# Editing a minibinder against an HxlR-type protein

The target is an HxlR-type helix-turn-helix domain-containing protein from Duganella lactea, and the sequence shown may be just one domain of it. The binding site is mostly helical, with adjoining strands and loops, and mixes hydrophobic side chains with charged ones.

Target sequence: MARNILSDRLRKLVDAGVLQMQMASDGTSYQEYVLTAQGESLFPVMVALRQWGERHLFAKGERHSVLVDRNTGKAIPQMRPHAVDGAVLPAGRTEVRKVR

Starting 67-residue binder: MTEKEQLKADHQLFMAIADELFVPGKLTLRRLDELVEENPGASPRAVSRMMGIAFLVPPTPDDLAEQ

Backbone model:
């Protein structure tokens, strides 16, 4: 059952500290999942995944939702790493260095 | 359905779930049911794996069995 698979995943996210469960604030006996501070810190990751999907998964001219700045109504700019001087930092100019 | 069309369907349901968690900031099981019904082409197991990866929770044996 589709709901059971996804609700089991939500529970695992609770167990890992990404989500927490609480009683619904509207006074019903329903439970709701909310992000913890750890989970909220992943917002930039979710924006990047959304932007990737918008670029690569929709047909030419297909309408889709857009994530906007609530104050300006404008779409969030493409997320990119930048060098110290502000220029876009391509992957080829990065390397992983171990730090103890 | 092509692999790309399947990925799109999975990604759309995944993003809809994630969006609800950030705004309005809560997700009930009733709302989850509605999102699943709105995205009937999505694979619940694939979306479950995407949620685990995106929220950085290690895979379980059940996750790995869905190859």
């Amino acid at each position: 059952m589709a709901r059971n698979i996804l609700s089991d995943r939500l529970r695992k996210l609770v167990d890992a500290g990404v989500l927490q469960m609480q009683m619904a604030s509207d006074g019903t006996s329903y439970q709701e999942y909310v992000l913890t501070a750890q989970g909220e810190s992943l917002f930039p990751v979710m924006v990047a995944l959304r932007q990737w999907g918008e670029r690569h998964l929709f047909a030419k001219g297909e309408r889709h939702s857009v994530l906007v700045d609530r104050n300006t109504g404008k779409a969030i700019p493409q997320m990119r790493p930048h060098a110290v001087d502000g220029a876009v930092l391509p992957a080829g100019r990065t390397e992983v260095r171990k730090v103890r | 359905m092509t692999e790309k069309e399947q990925l799109k369907a999975d990604h759309q349901l995944f993003m809809a779930i994630a969006d609800e968690l950030f705004v309005p900031g809560k997700l009930t099981l009733r709302r989850l049911d509605e999102l699943v019904e709105e995205n009937p082409g999505a694979s619940p197991r694939a979306v479950s794996r995407m949620m685990g990866i995106a929220f950085l929770v290690p895979p379980t044996p059940d996750d790995l069995a869905e190859q």

All structures and binding effects here are computed, not measured. Each variant is made from the working design, the best so far, and compared with it. Edits carry forward only when a variant replaces that design.

## 1. V36->I

Binder V36, in helix 2, only grazes target A2 and L6. What does an extra methyl group do?

Prediction: Affinity rises, and I36 joins the working design. It rests against target A2, R3 and L6, while binder L29 also reaches R3. The longer side chain probably fills spare room beside the target's first helix.

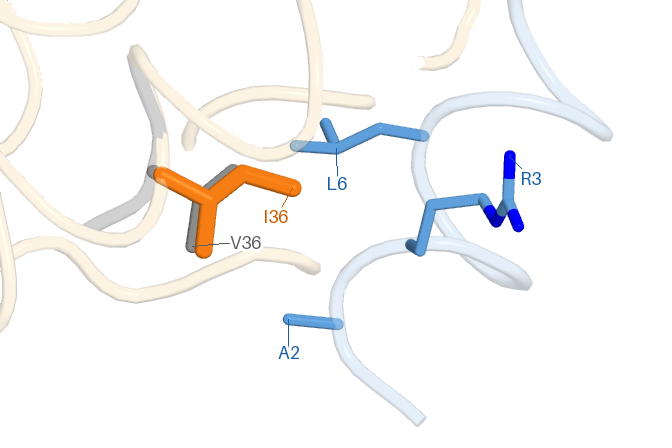
V36->I beside target A2, R3 and L6, with the old side chain gray, the new one orange and target residues blue. Throughout, dashed lines are the polar contacts of just the one model drawn; the text follows the consensus of the predictions, so the two can differ.

## 2. P59->D

Binder P59 sits in a loop with no steady target contact. How does an acid fare here?

Prediction: This is a gain, and D59 is kept. It forms a salt bridge with target R9, which also gains a hydrogen bond to the backbone of binder V57. Binder L56 leaves target L42, but pairing the arginine's charge seems to outweigh that.

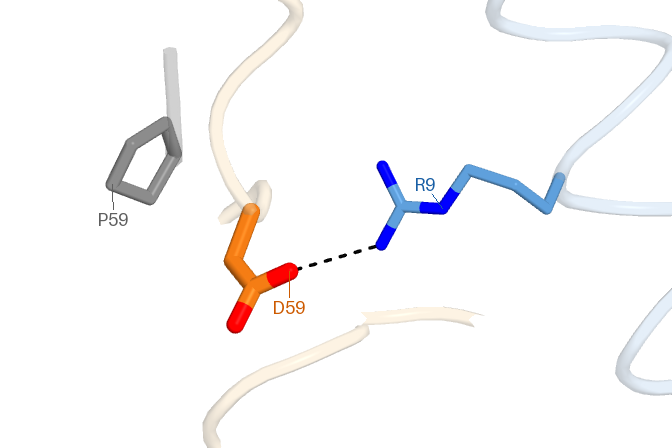
P59->D with target R9.

## 3. L32->H

Binder L32, in helix 2, leans on target L6. Can histidine take its place?

Prediction: Affinity falls sharply, so L32 stays. H32 touches target A2, R3 and L6, but binder I36 loses its contact with R3. A polar ring probably fits this hydrophobic spot poorly, however many neighbors it reaches.

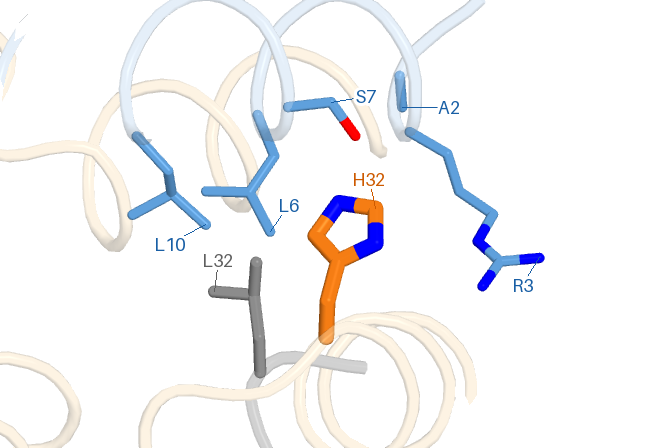
L32->H among target A2, R3, L6, S7 and L10.

## 4. F55->L

Binder F55, in helix 3, nestles among target L13, V18, L42 and M46. What happens with a smaller hydrophobic residue?

Prediction: Affinity is lower, and F55 remains. Leucine keeps the other partners but misses target V18, and binder A54 loses target M46. The pocket appears to need the ring's reach.

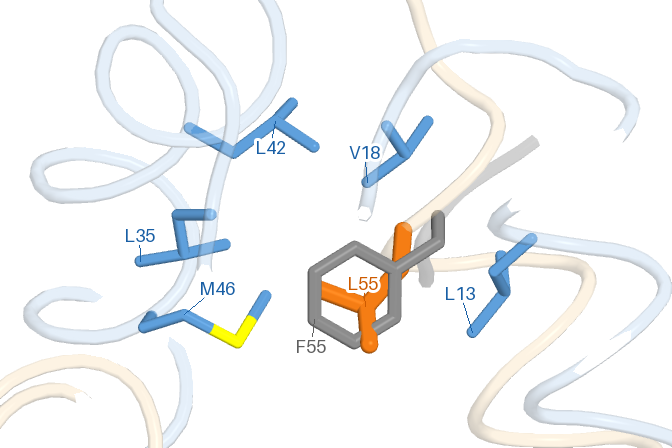
F55->L among target L13, V18, L42 and M46.

## 5. L21->M + F55->M

Binder L21, in helix 1, lies against target strand residues L19, Y33 and L35, while binder F55 occupies the pocket lined by target V18. Do flexible methionines suit these places?

Prediction: The pair brings a loss and is dropped. M21 lacks the contact with target Y33, and M55, like leucine, misses target V18. Either gap could be responsible.

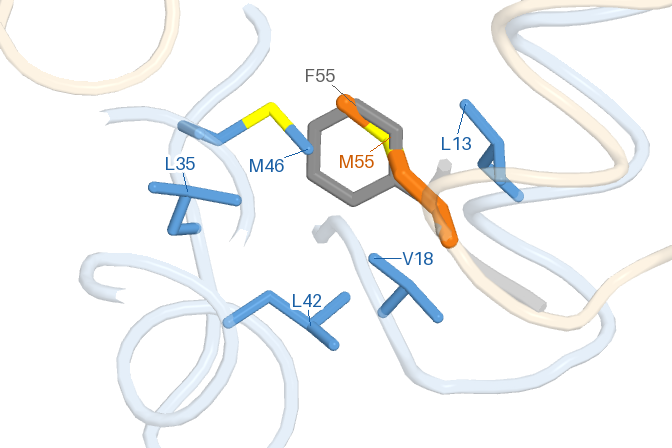
F55->M among target L13, V18, L42 and M46.

## 6. K26->H

Binder loop residue K26 lies along target E32 and forms a salt bridge with it. How does histidine compare?

Prediction: Affinity is about the same, so K26 stays. H26 still touches target E32 and hydrogen-bonds to it, suggesting that a full positive charge is optional.

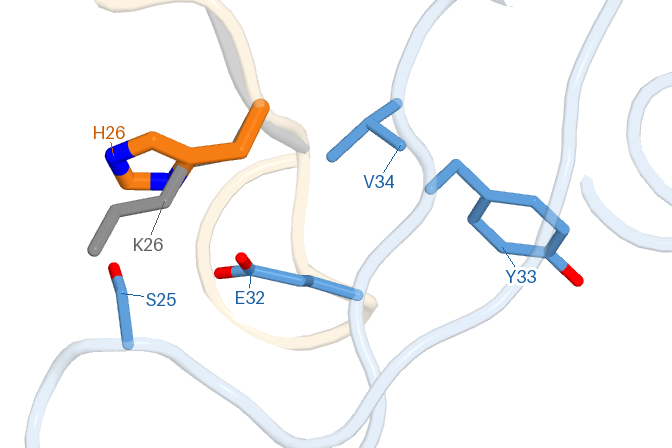
K26->H near target S25, E32, Y33 and V34.

## 7. A54->G + F55->L

In binder helix 3, A54 touches target M46, and F55 spans target L13, V18, L42 and M46. What follows from shrinking both?

Prediction: Affinity falls, and neither edit is kept. G54 only brushes the target, and L55 again misses target V18. Since F55->L alone gives a predicted loss, glycine's share is unclear.

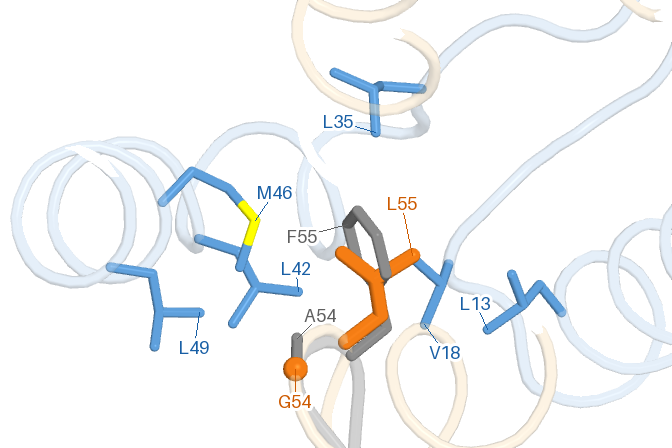
A54->G + F55->L near target L13, V18, L42, M46 and L49.

## 8. L13->R

Binder L13, in helix 1, makes only glancing contact with target L6. Does a long, charged side chain matter here?

Prediction: There is no real change, and the binder retains L13. Arginine merely skims target A2 and L6, so this position probably lies at the interface's margin.

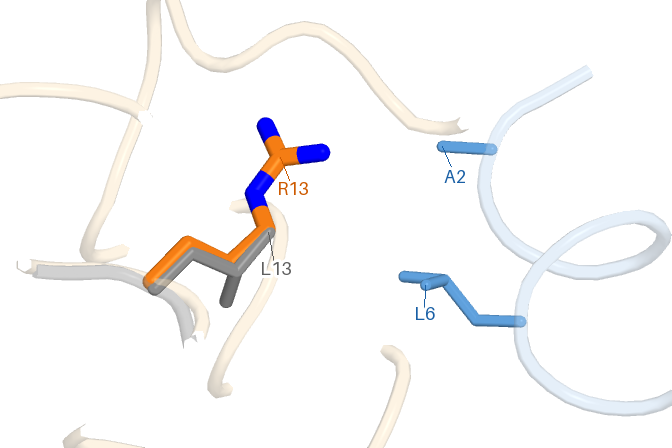
L13->R near target A2 and L6.

## 9. F22->Y + L56->M

Binder F22, in helix 1, sits against target L35, E40, F43 and M46, while binder loop residue L56 has no steady partner. What do an added hydroxyl and a methionine do?

Prediction: Affinity is higher, and both edits enter the working design. Y22 preserves the ring's contacts and adds a hydrogen bond to the backbone of target G39. M56 lightly touches target L42. The hydrogen bond is a plausible cause, though neither edit is tested alone.

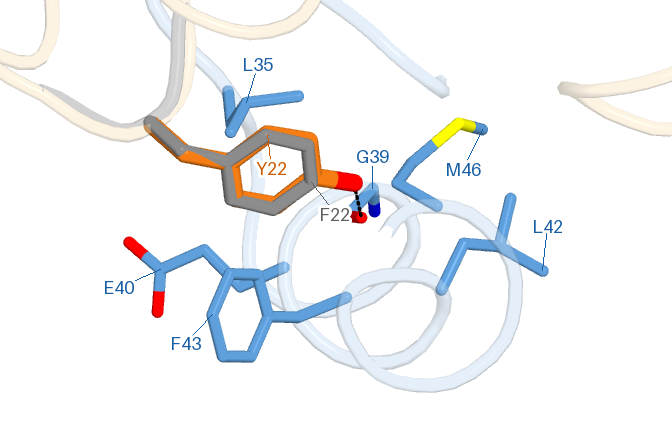
F22->Y among target L35, G39, E40, F43 and M46.

## 10. L27->I

Binder loop residue L27 touches target L10 and shares a backbone hydrogen bond with target Y33. Does moving the side chain's branch matter?

Prediction: Affinity holds about level, and L27 stays. I27 keeps the backbone bond and trades target L10 for contact with Y33, which binder L21 loses. These shifts may roughly cancel.

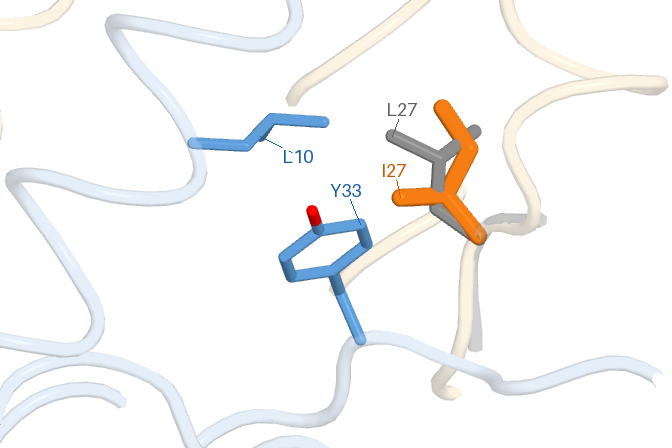
L27->I with target L10 and Y33.

## 11. H11->E + L27->Y

Binder H11, in helix 1, hydrogen-bonds to the backbone of target L49 and touches target G53 and L57. Binder L27 meets target L10 and the Y33 backbone. How do an acid and an aromatic ring fare?

Prediction: The result is a loss, so both are discarded. E11 retains only target L57, and Y27 shifts its backbone bond to target L35. Losing histidine's hydrogen bond or rearranging the loop could each be costly.

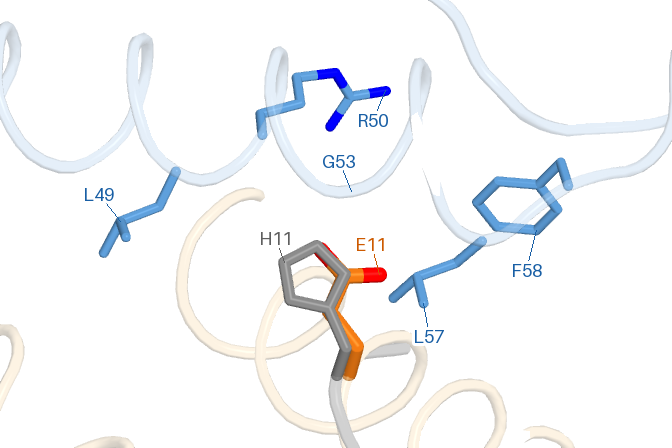
H11->E near target L49, G53 and L57.

## 12. S48->L + V57->N

Binder S48, in helix 3, hydrogen-bonds to target R9 through both side chain and backbone. Binder loop residue V57 bonds to R9 through its backbone and touches target L13 and A16. What if the polar position turns hydrophobic, and vice versa?

Prediction: Affinity drops steeply, and the working design stands. L48 touches target I5 and R9 but cannot supply serine's side-chain bond. N57 adds a bond to R9 yet loses target A16. Either polarity change may be a mismatch.

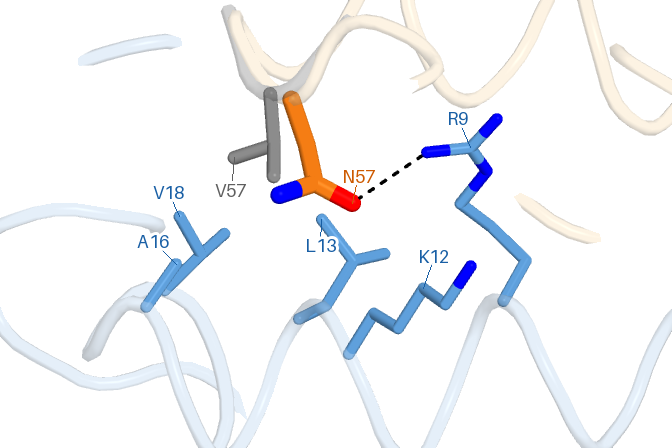
V57->N near target R9, L13 and A16.

## 13. F55->W

Binder F55 contacts target L13, V18, L42 and M46. How does a larger ring fit?

Prediction: Affinity is essentially unchanged, so F55 remains. Tryptophan reaches the same residues, including target V18, which leucine and methionine miss. That supports the idea that spanning the pocket matters, with no reward for further bulk.

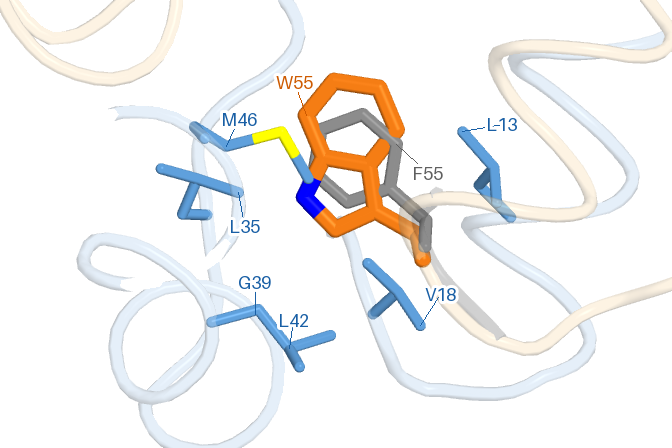
F55->W among target L13, V18, L42 and M46.

## 14. D19->L + Y22->E

In binder helix 1, D19 forms a salt bridge with target R50. Binder Y22 touches target L35, E40, F43 and M46 and bonds to the G39 backbone. What does relocating the negative charge do?

Prediction: Affinity is lower, and the pair is set aside. L19 touches target R50 without pairing its charge, and E22 keeps only target L35 and F43. Both the missing salt bridge and an acid in a largely hydrophobic patch may contribute.

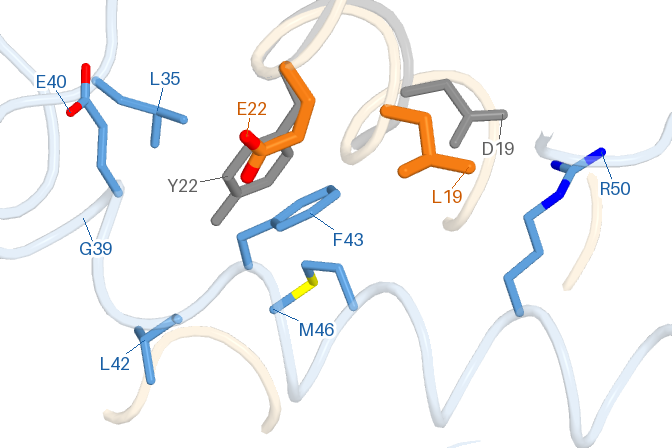
D19->L + Y22->E near target L35, G39, F43, M46 and R50.

## 15. K26->R

In the current working design, binder K26 hydrogen-bonds to target S25 and lies along target E32. Does arginine behave differently?

Prediction: Affinity scarcely moves, and K26 stays. R26 gives up the S25 bond for a salt bridge with E32. As with histidine, different polar contacts appear to serve equally well.

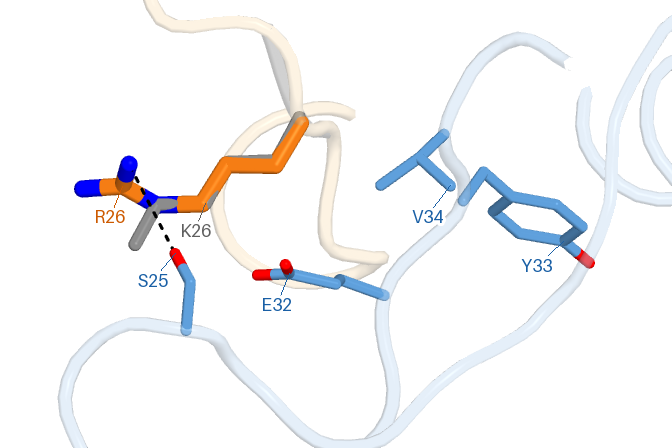
K26->R near target S25 and E32.

## 16. L29->H

Binder L29, in helix 2, rests against target R3 and Y33. What does a hydrogen-bonding ring do here?

Prediction: Affinity falls, so L29 is retained. H29 touches and hydrogen-bonds to target Y33 but loses R3, and binder L21 comes away from target Y33 and L35. The new bond apparently cannot offset the disturbed packing.

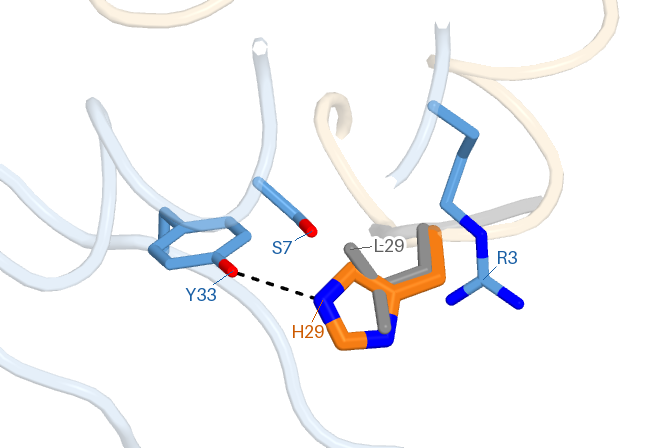
L29->H near target R3, S7 and Y33.

## 17. V57->F + D63->G

Binder V57 touches target L13 and A16, and its backbone bonds to target R9. Binder D63, in helix 4, forms a salt bridge with target K12. What comes of enlarging one and removing the other's side chain?

Prediction: This is a large loss, and neither edit survives. F57 keeps the backbone bond and target A16 but loses L13. G63 has no steady contact, although binder D59 picks up target K12. Poor ring fit, the lost acid or a looser helix could each play a part.

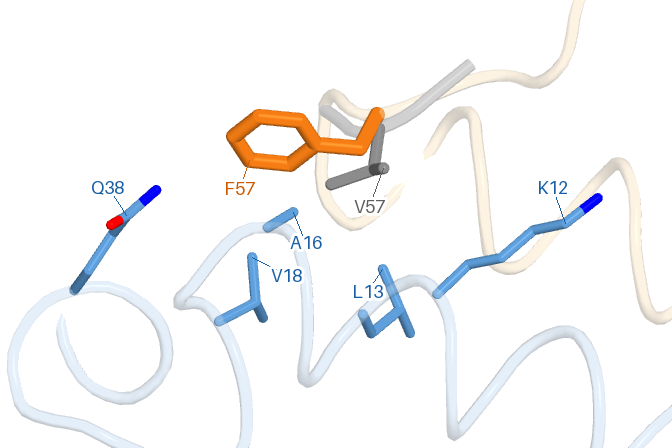
V57->F near target K12, L13, A16 and V18.

## 18. Q12->R

Binder Q12, in helix 1, touches target F58. What does a longer, positive side chain change?

Prediction: Affinity stays about even, and Q12 remains. R12 keeps target F58 and adds a hydrogen bond to target H64, while binder K4 loses its bond to the backbone of target H56. One bond may simply offset the other.

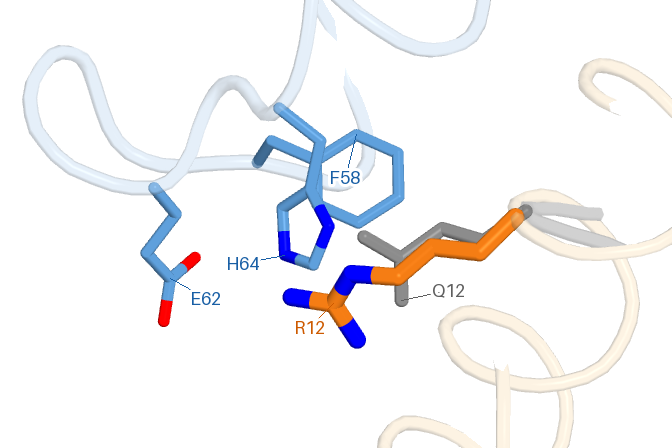
Q12->R near target F58, E62 and H64.

## 19. K8->M + P44->I

Binder K8, in helix 1, lies against target L57 and F58 and forms a salt bridge with target E62. Binder P44, in helix 3, touches target A2 and I5. How do methionine and isoleucine compare?

Prediction: Affinity is lower, and both edits are left out. M8 keeps the hydrophobic contacts but loses the salt bridge. I44 reaches target L6, while binder V47 loses it. The missing charge pair or the altered packing could explain the result.

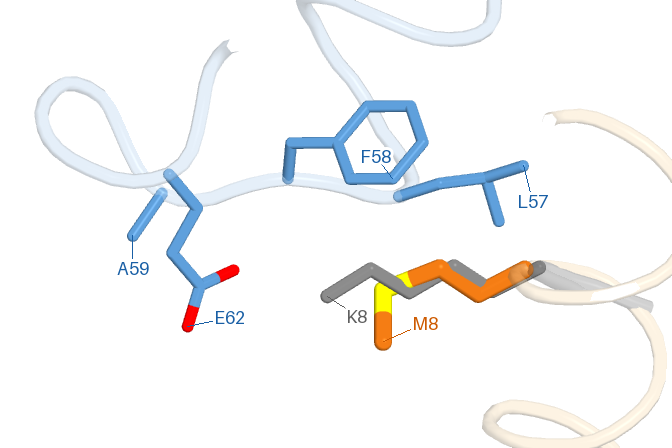
K8->M near target L57, F58 and E62.

## What this target wants from a binder

The best design is variant 9, carrying F22->Y + V36->I + L56->M + P59->D. Its predicted affinity is far higher than the starting binder's, and its interface is modelled with confidence.

Final sequence: MTEKEQLKADHQLFMAIADELYVPGKLTLRRLDELIEENPGASPRAVSRMMGIAFMVPDTPDDLAEQ

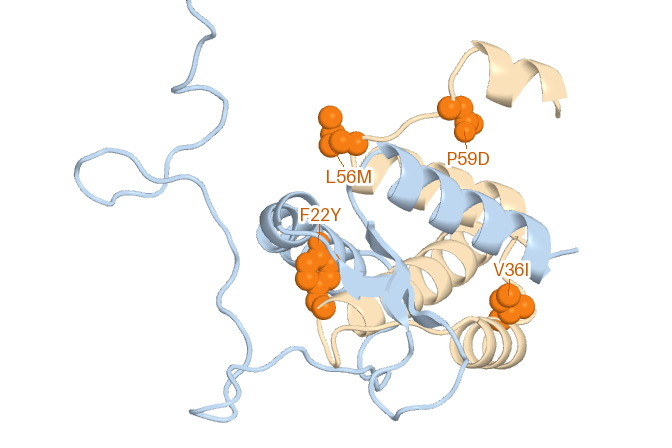
The final complex, with the target pale blue, the binder pale orange and side chains that differ from the start as orange spheres.

The predictions favor hydrophobic side chains at binder positions 29, 32 and 36, facing target R3, L6 and Y33, with isoleucine preferred over valine at 36. Binder position 55 does best with an aromatic ring that reaches target V18. An acid at binder position 59 suits target R9.

Paired edits give less certain support to binder Y22, whose ring covers a hydrophobic patch while its hydroxyl reaches the target backbone. They likewise favor keeping binder H11 and S48 for hydrogen bonds, V57 for a compact hydrophobic fit, and K8, D19 and D63 opposite target E62, R50 and K12.

Binder positions 12, 13 and 26 tolerate the substitutions tried, as does 27 with isoleucine. The predictions argue against histidine at 29 or 32, smaller side chains at 55, and combinations that give up existing salt bridges for neutral side chains.